The target was a DJ-1/PfpI family protein from Paenibacillus odorifer.

Target sequence: MRKEVLMFLSNGYADWESGYISAELNKPESEYKVSTVALTSDNVKSMGGFTVVPDYTIDSLPAQYEMLILIGGTGWKDNSAITPVIEKCLQESVPIAAICDATTFFG

Starting nanobody, numbered sequentially along the chain: QVQLVESGGGLVQAGGSLRLSCAVSGRTDRDYLLGWFRQAPGKEREFVATIGWSSGRTLYADSVKGRFTISRDTAKNMVFLQMNSLKIEDTALYYCAVMLLENPDSNIVVITEYYWGQGTQVTVSS

Computed backbone of the complex, before any changes:
């Protein structure tokens, strides 16, 4: 069974950040699969103009996953609702990666 | 390797105060977050607060905002948790933790290495 990695996307997310990671991890030979997470069930629009239907919302996450990836983008200042998910990752020692604008969350 | 030793726990009446200390030893060239977490009997470990070692930026769980203050002394390699207005539900084993920050690129922060102390007991009585 493939190990699940969660990728948090918000409106205005940077396509190149998400695209490289998800394409690499979702290869058939990979032991991982990438699922998308958004703040709500509303569709998410990328900086590049693509529309993504999220696999999960912050209120519907799977019980276990291998890593949380926080994708940057133009809307990051409005993402405070992700904080409880980040706190849960920290308390459970779940790896976290943050890219560009998302890194401001960690100082 | 990083080692963590907590101290300052004890028995206190509701409404009282305690100050927890965590001594951080071992060498690393990397920056990190320091944090306090707690676990009450029969419950999952709960996030309490974090502070960035270099930045000093803090984050608090909603349940402790306004009552608890995290701080660090970079010269002594220590982190503290000042706990005021203690409630019975604050009773727990309090853990200090270090989360190492990796910067494989200037635009990327990764946390994969977690170090945990053994914990110090805080018991709040009525």
């Amino acid at each position: 069974m493939r190990k699940e990695v969660l990728m948090f996307l918000s409106n205005g997310y940077a396509d190149w950040e998400s695209g490289y990671i998800s394409a690499e991890l979702n290869k058939p030979e990979s032991e991982y699969k990438v699922s998308t997470v958004a703040l709500t069930s509303d569709n998410v629009k990328s900086m590049g103009g693509f529309t993504v239907v999220p696999d999960y919302t912050i209120d519907s996450l799977p019980a276990q996953y291998e890593m949380l990836i926080l994708i940057g983008g133009t809307g990051w200042k409005d993402n405070s609702a992700i904080t409880p998910v980040i706190e849960k990752c920290l308390q459970e020692s779940v790896p976290i990666a943050a890219i560009c604008d998302a890194t401001t969350f960690f100082g | 390797q990083v080692q963590l030793v907590e101290s300052g726990g004890g028995l206190v009446q509701a409404g009282g105060s305690l100050r927890l200390s965590c001594a951080v030893s071992g060498r690393t060239d990397r920056d990190y977050l320091l944090g306090w977490f707690r676990q009450a009997p029969g419950k999952e470990r709960e996030f309490v607060a974090t502070i960035g070692w270099s930045s000093g930026r803090t984050l608090y769980a909603d349940s402790v905002k306004g009552r608890f203050t995290i701080s660090r002394d970079t010269a002594k390699n220590m982190v503290f948790l000042q706990m005021n207005s203690l409630k019975i539900e604050d009773t727990a084993l309090y853990y200090c933790a270090v989360m190492l920050l990796e910067n494989p690129d200037s635009n990327i922060v990764v946390i994969t290495e977690y170090y945990w102390g053994q914990g110090t007991q805080v018991t709040v009585s009525s």

All structures and effects described here were predicted and evaluated at the interface by computation, not measured.

## Mutant 1

With L101M and V109I in place in the binder, predicted binding stayed about level, and the starting design remained the running best. In CDR3, M101 only grazed target F106, as leucine had. I109 preserved valine's backbone hydrogen bond to target A98 and its packing against target T103, while packing elsewhere against target L90, A97 and I99 was lost.

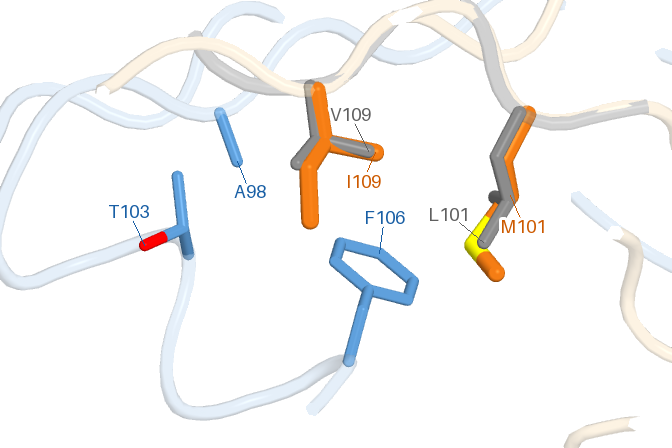
V109I and L101M beside target A98, T103 and F106, with old side chains gray, new ones orange and target residues blue. Only one of the repeated predictions is pictured each time, with dashes for its possible hydrogen bonds; the description keeps to bonds found in a majority of the models.

## Mutant 2

The L33I, L101M, N107T and Y114W mutant was predicted to bind far less strongly than the running best. Previously, binder L33 had rested against target F106, binder N107 had paired with the backbone of target C100, and binder Y114 had covered target L90, S93 and V94. The mutant could not be placed reliably, leaving the cause unresolved.

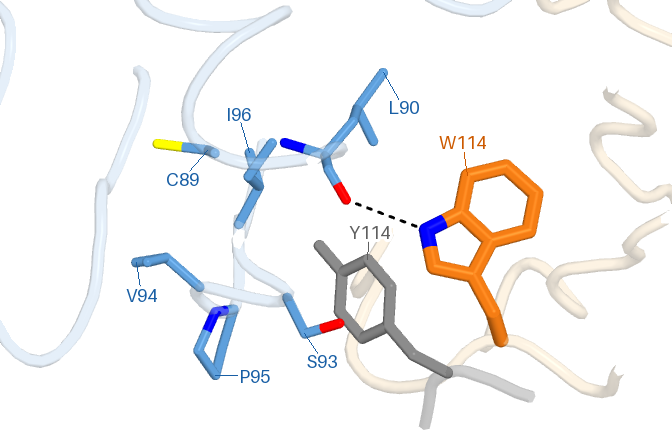
Y114W beside target L90, S93 and V94.

## Mutant 3

Once edited by R57Y, N107L, V109L and Y114E, the binder was expected to bind much more weakly. Binder R57, in CDR2, had hydrogen-bonded to the backbone of target T104. Removing that arginine, or replacing an aromatic ring with a charge beside hydrophobic target L90, may have been costly, but there was no dependable complex to inspect.

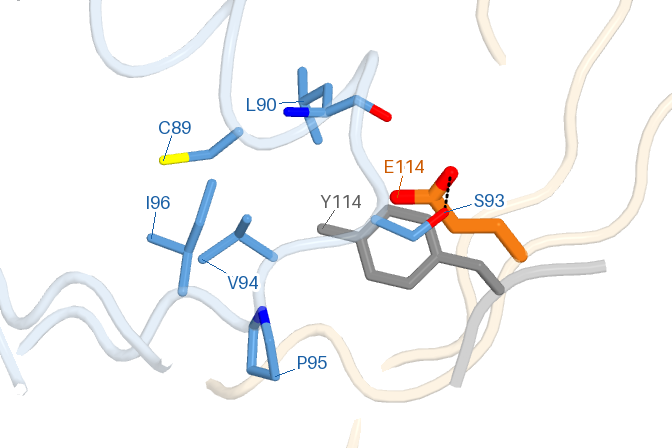
Y114E beside target L90, V94 and P95.

## Mutant 4

With R57Y, L59N, I111M and Y114W in place, predicted binding fell sharply. Binder L59 had lain against target T83 and F105, while binder I111 had paired with the backbone of target I96 and contacted target F106. Polar asparagine and flexible methionine might have fitted these sites poorly, although the mutant's placement was too uncertain to tell.

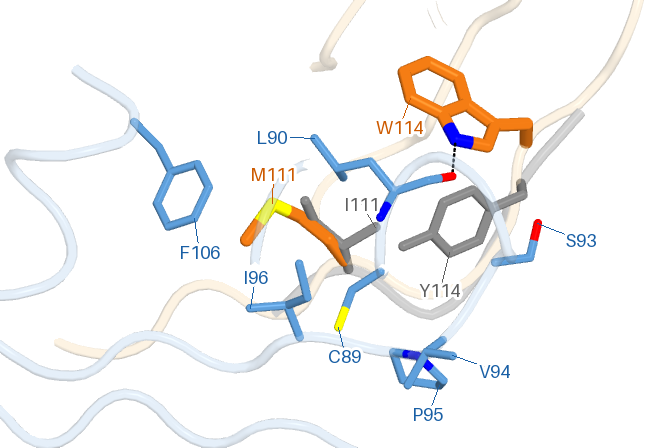
Y114W and I111M beside target L90, I96 and F106.

## Mutant 5

The T50M, I108D, I111L and Y114F mutant was computed to bind far less strongly than the running best, and its orientation was unresolved. Binder T50 had lightly touched target L90, and binder I108 had leaned on target I99. Aspartate would be a poor partner for that hydrophobic strand residue, but its effect was not isolated.

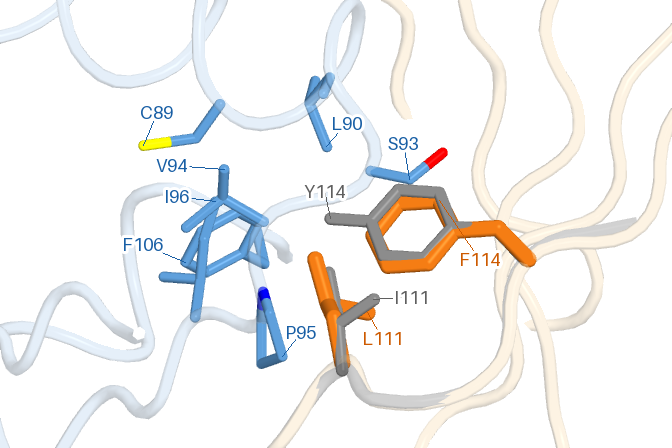
Y114F and I111L beside target V94, I96 and F106.

## Mutant 6

Once edited by G52V, R57K, L101M and Y114F, the binder was expected to bind more strongly, and it became the running best. Lacking tyrosine's hydroxyl, F114 gave up a hydrogen bond to the backbone of target V94, but extended its packing from target L90, S93 and V94 to P95. K57 kept the hydrogen bond to the backbone of target T104 and exchanged packing against target F105 for a bond to its backbone.

Binder M101 now settled against target F106, which V52 also brushed where glycine had made no steady contact. Elsewhere, binder L33 and T112 gained packing, while binder F47, M99 and I108 lost some. Fuller coverage of target F106 and P95 plausibly helped, though no mutation could be credited alone.

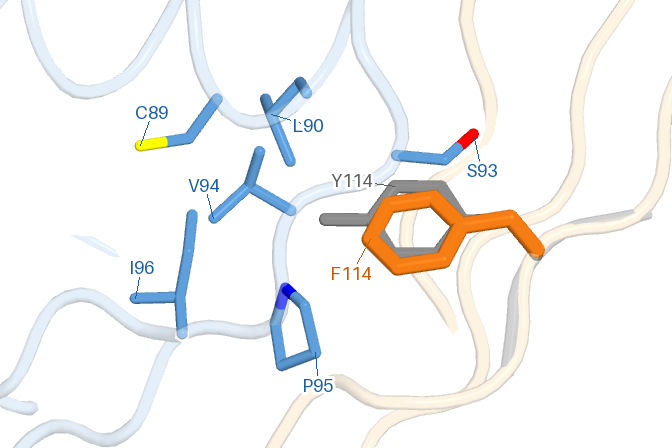
Y114F beside target L90, S93, V94 and P95.

## Mutant 7

With K57R, I108L, V109L and I111Q in place, predicted binding dropped steeply, and no trustworthy complex emerged. Binder V109 and I111 had paired with the target strand at A98 and I96, and both side chains had reached target F106. A polar glutamine may have disrupted this hydrophobic cluster.

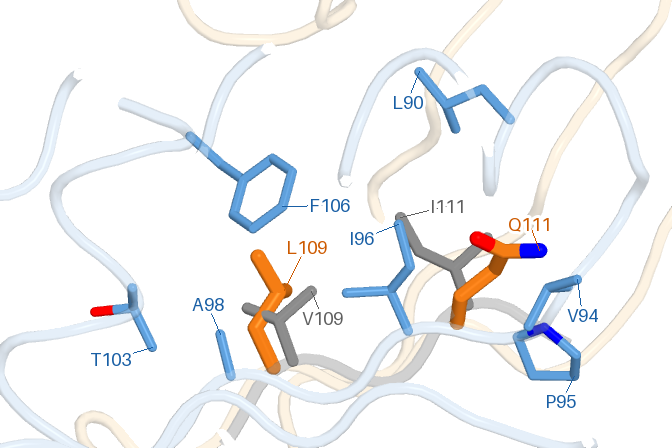
V109L and I111Q beside target I96, A98, T103 and F106.

## Mutant 8

The L33F, V52L, I108H and F114L mutant was predicted to bind far less strongly than the running best. It enlarged two binder side chains near target F106 and removed the ring that had spanned target L90, S93, V94 and P95. Crowding and lost coverage were both possible, but the new contacts could not be established.

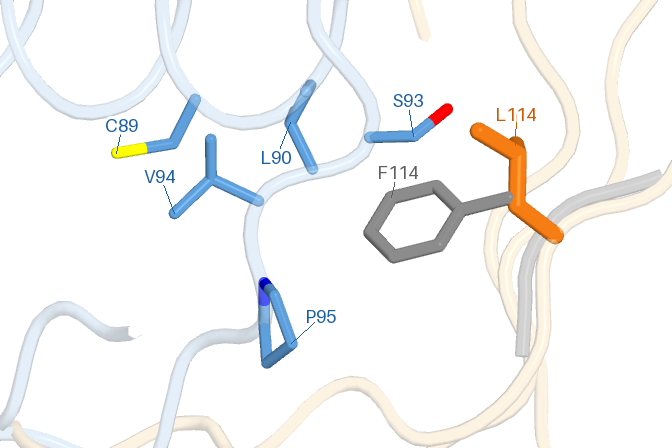
F114L beside target L90, V94 and P95, with the mutant laid onto the earlier design's pose.

## Mutant 9

Once edited by L33R, T50Y, V52I and F114Y, the binder was expected to bind much more weakly, and it had no reliable placement. Tyrosine at binder position 114 had been accommodated in the starting design. Suspicion therefore fell more on the charge replacing binder L33 beside target L90 and F106, or on added bulk at binder positions 50 and 52.

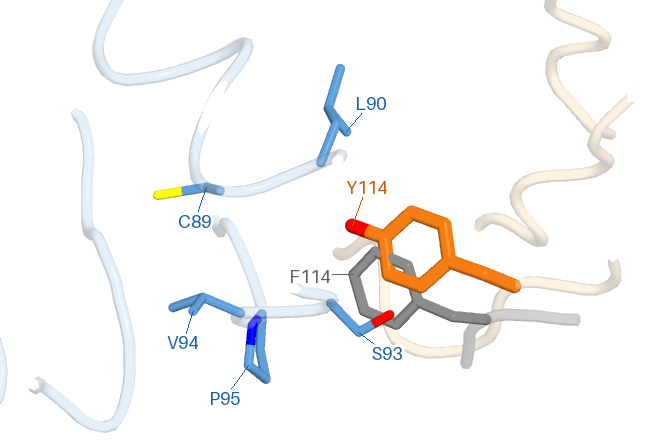
F114Y beside target L90, S93 and V94.

## Mutant 10

With L59Y, I108V, V110A and T112S in place, predicted binding fell. Y59 retained leucine's contact with target F105 but lost target T83, and the smaller S112 only skimmed target P95. Binder L33 also lost its packing, and binder K57 its bond to target F105. These losses apparently outweighed the gains, which included closer contact of binder V108 and A110 with target I99 and A97.

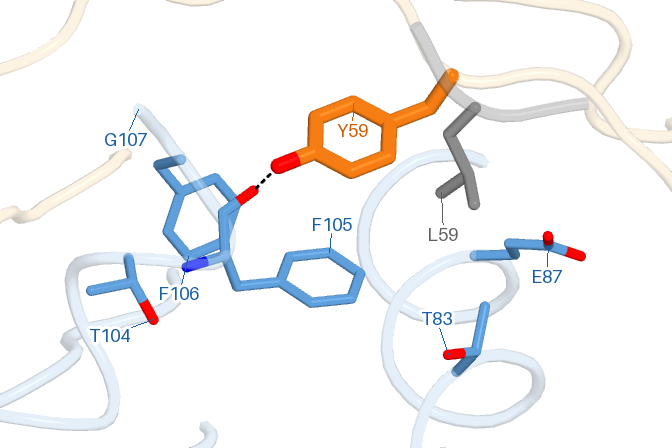
L59Y beside target T83, E87 and F105.

## Mutant 11

The V109T, V110I, I111L and F114Y mutant was computed to bind less strongly than the running best. Backbone pairing survived, but the more polar T109 lost valine's packing against target T103 and F106. Y114 regained the hydrogen bond to target V94, while both it and binder T112 ceased to pack against target P95. Added contact of binder I110 and L111 with target A97 and I96 did not appear to compensate.

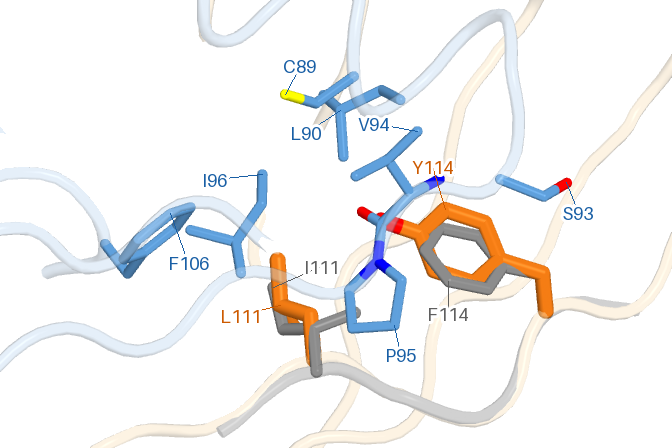
F114Y and I111L beside target V94, P95, I96 and F106.

## Mutant 12

Once edited by V109I and V110L, the binder was expected to bind more strongly, and both mutations were carried forward. L110 rested against target A97, where valine had made only glancing contact. I109 kept its bond to target A98 and contact with target T103, though it no longer packed against target F106, and binder T112 loosened from target P95. Larger aliphatic side chains may have fitted the target strand better. V109I had brought no evident gain in mutant 1, which pointed toward V110L, but the backgrounds differed.

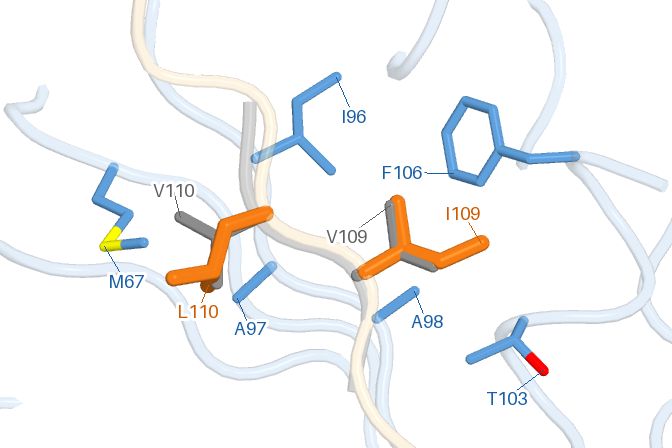
V109I and V110L beside target A97, A98 and T103.

## Mutant 13

With L33I, V52I, N107I and F114G in place, predicted binding fell sharply. I107 retained asparagine's backbone bond and packing with target C100, and binder I52 remained peripheral. Glycine, however, preserved none of the packing of binder F114. Binder I33 also lost target L90, and binder W116 lost its hydrogen bond to target S93. Removal of the ring seemed the likeliest cause, although it was not tested alone.

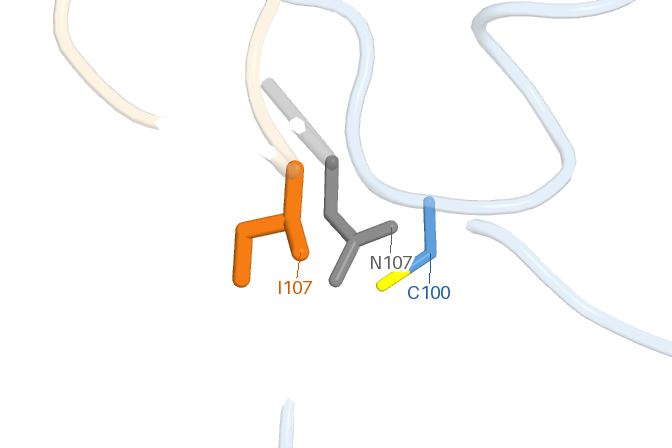
N107I beside target C100.

## Mutant 14

The L34A, E102R, N103R and S106P mutant was predicted to bind more strongly than the running best, which it replaced. None of these binder positions touched the target steadily before or after, so the contacts did not explain the gain. Proline may have stiffened CDR3, or the added positive charge may have acted at a distance.

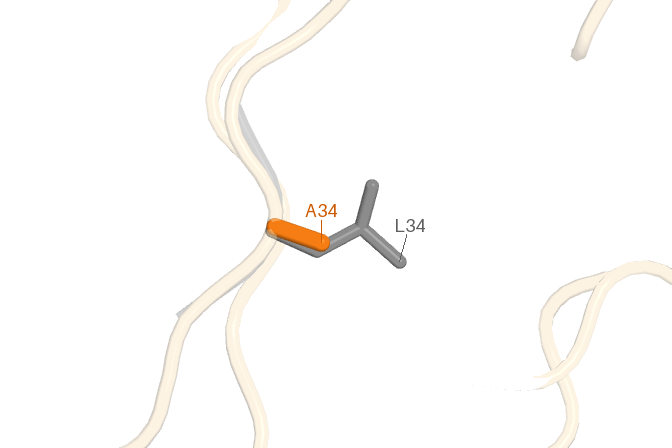
L34A, with no target residue close enough to be drawn.

## Mutant 15

Once edited by T50Q and F114D, the binder was expected to bind much more weakly, and it shifted on the target. Q50 met target Y20 instead of L90, while D114 left the patch from target L90 to P95 and merely brushed target W16. Binder K57, L59 and W116 also lost contacts. The cost of burying a carboxylate on a largely nonpolar surface may have driven the shift.

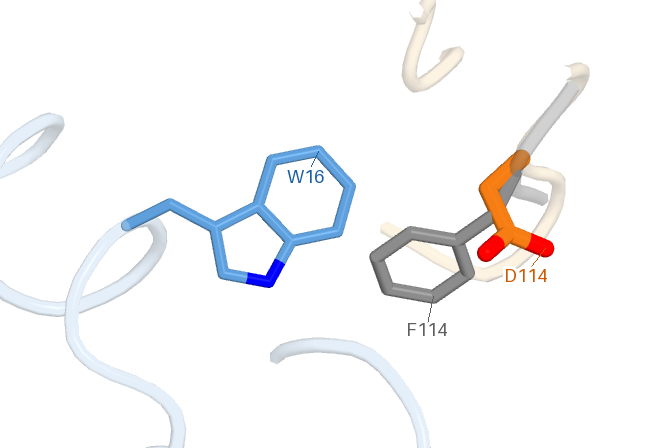
F114D beside target W16, with the old binder laid onto the new pose.

## Mutant 16

With V52D, L59D, L110I and T112S in place, predicted binding dropped steeply. D59 exchanged packing against target T83 and F105 for a probably repulsive approach to target E87, and D52 put a charge beside target F106. I110 made looser contact with target A97, and binder L33, K57 and M101 lost interactions. S112 gained packing against target P95, so serine did not invariably loosen that contact.

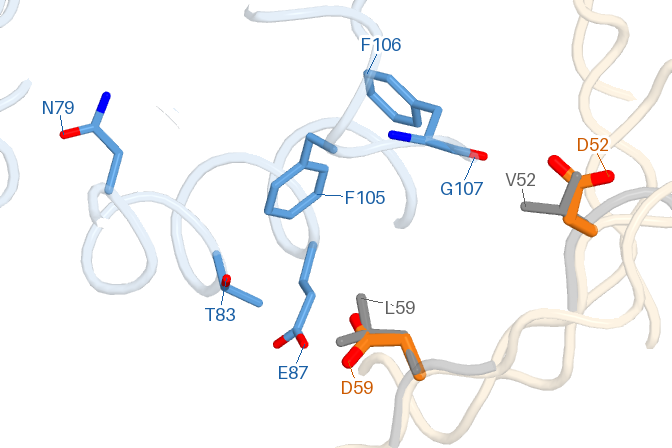
L59D and V52D beside target T83, E87, F105 and F106.

## The final design

Mutant 14 was the best overall and was predicted to bind far more strongly than the starting design, with a confidently modelled interface. It combined its own L34A, E102R, N103R and S106P with G52V, R57K, L101M and Y114F from mutant 6, and V109I and V110L from mutant 12.

Final sequence: QVQLVESGGGLVQAGGSLRLSCAVSGRTDRDYLAGWFRQAPGKEREFVATIVWSSGKTLYADSVKGRFTISRDTAKNMVFLQMNSLKIEDTALYYCAVMLMRRPDPNIILITEFYWGQGTQVTVSS

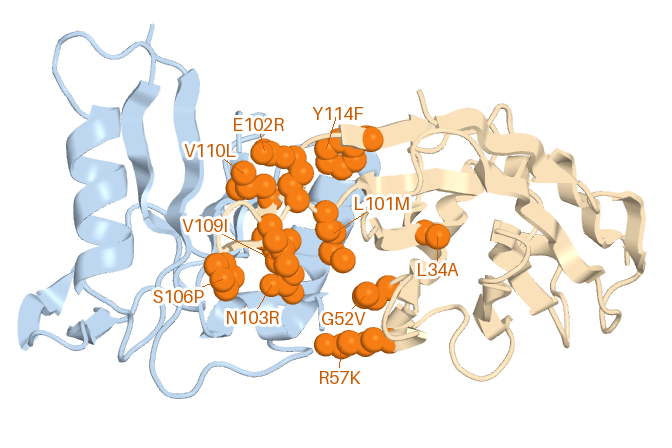
The final complex, with the target pale blue, the binder pale orange and side chains that differ from the start as orange spheres.

The predictions favored a binder whose CDR3 paired with the target strand, through backbone bonds from binder positions 107, 109 and 111 to target C100, A98 and I96. Aliphatic side chains suited this stretch, with isoleucine, leucine and isoleucine at binder positions 109 to 111. The best designs covered target L90, S93, V94 and P95 with binder F114 and surrounded target F106 with hydrophobic binder L33, M101 and I111. Binder K57 donated hydrogen bonds to the backbone of target T104 and F105, and binder L59 supplied nonpolar packing nearby. The unmutated framework residues F37, R45, F47 and W116 held the target helix around Q91.

The predictions disfavored designs with acidic residues at binder positions 52, 59, 108 or 114, polar residues at 109 or 111, bulkier residues at 33 or 50, or either tryptophan or a nonaromatic residue at 114. Because every mutant combined several mutations, these preferences remained inferences. Together they pointed to a binder that preserved the backbone pairing, covered the adjoining hydrophobic surface closely and kept negative charge away from target E87.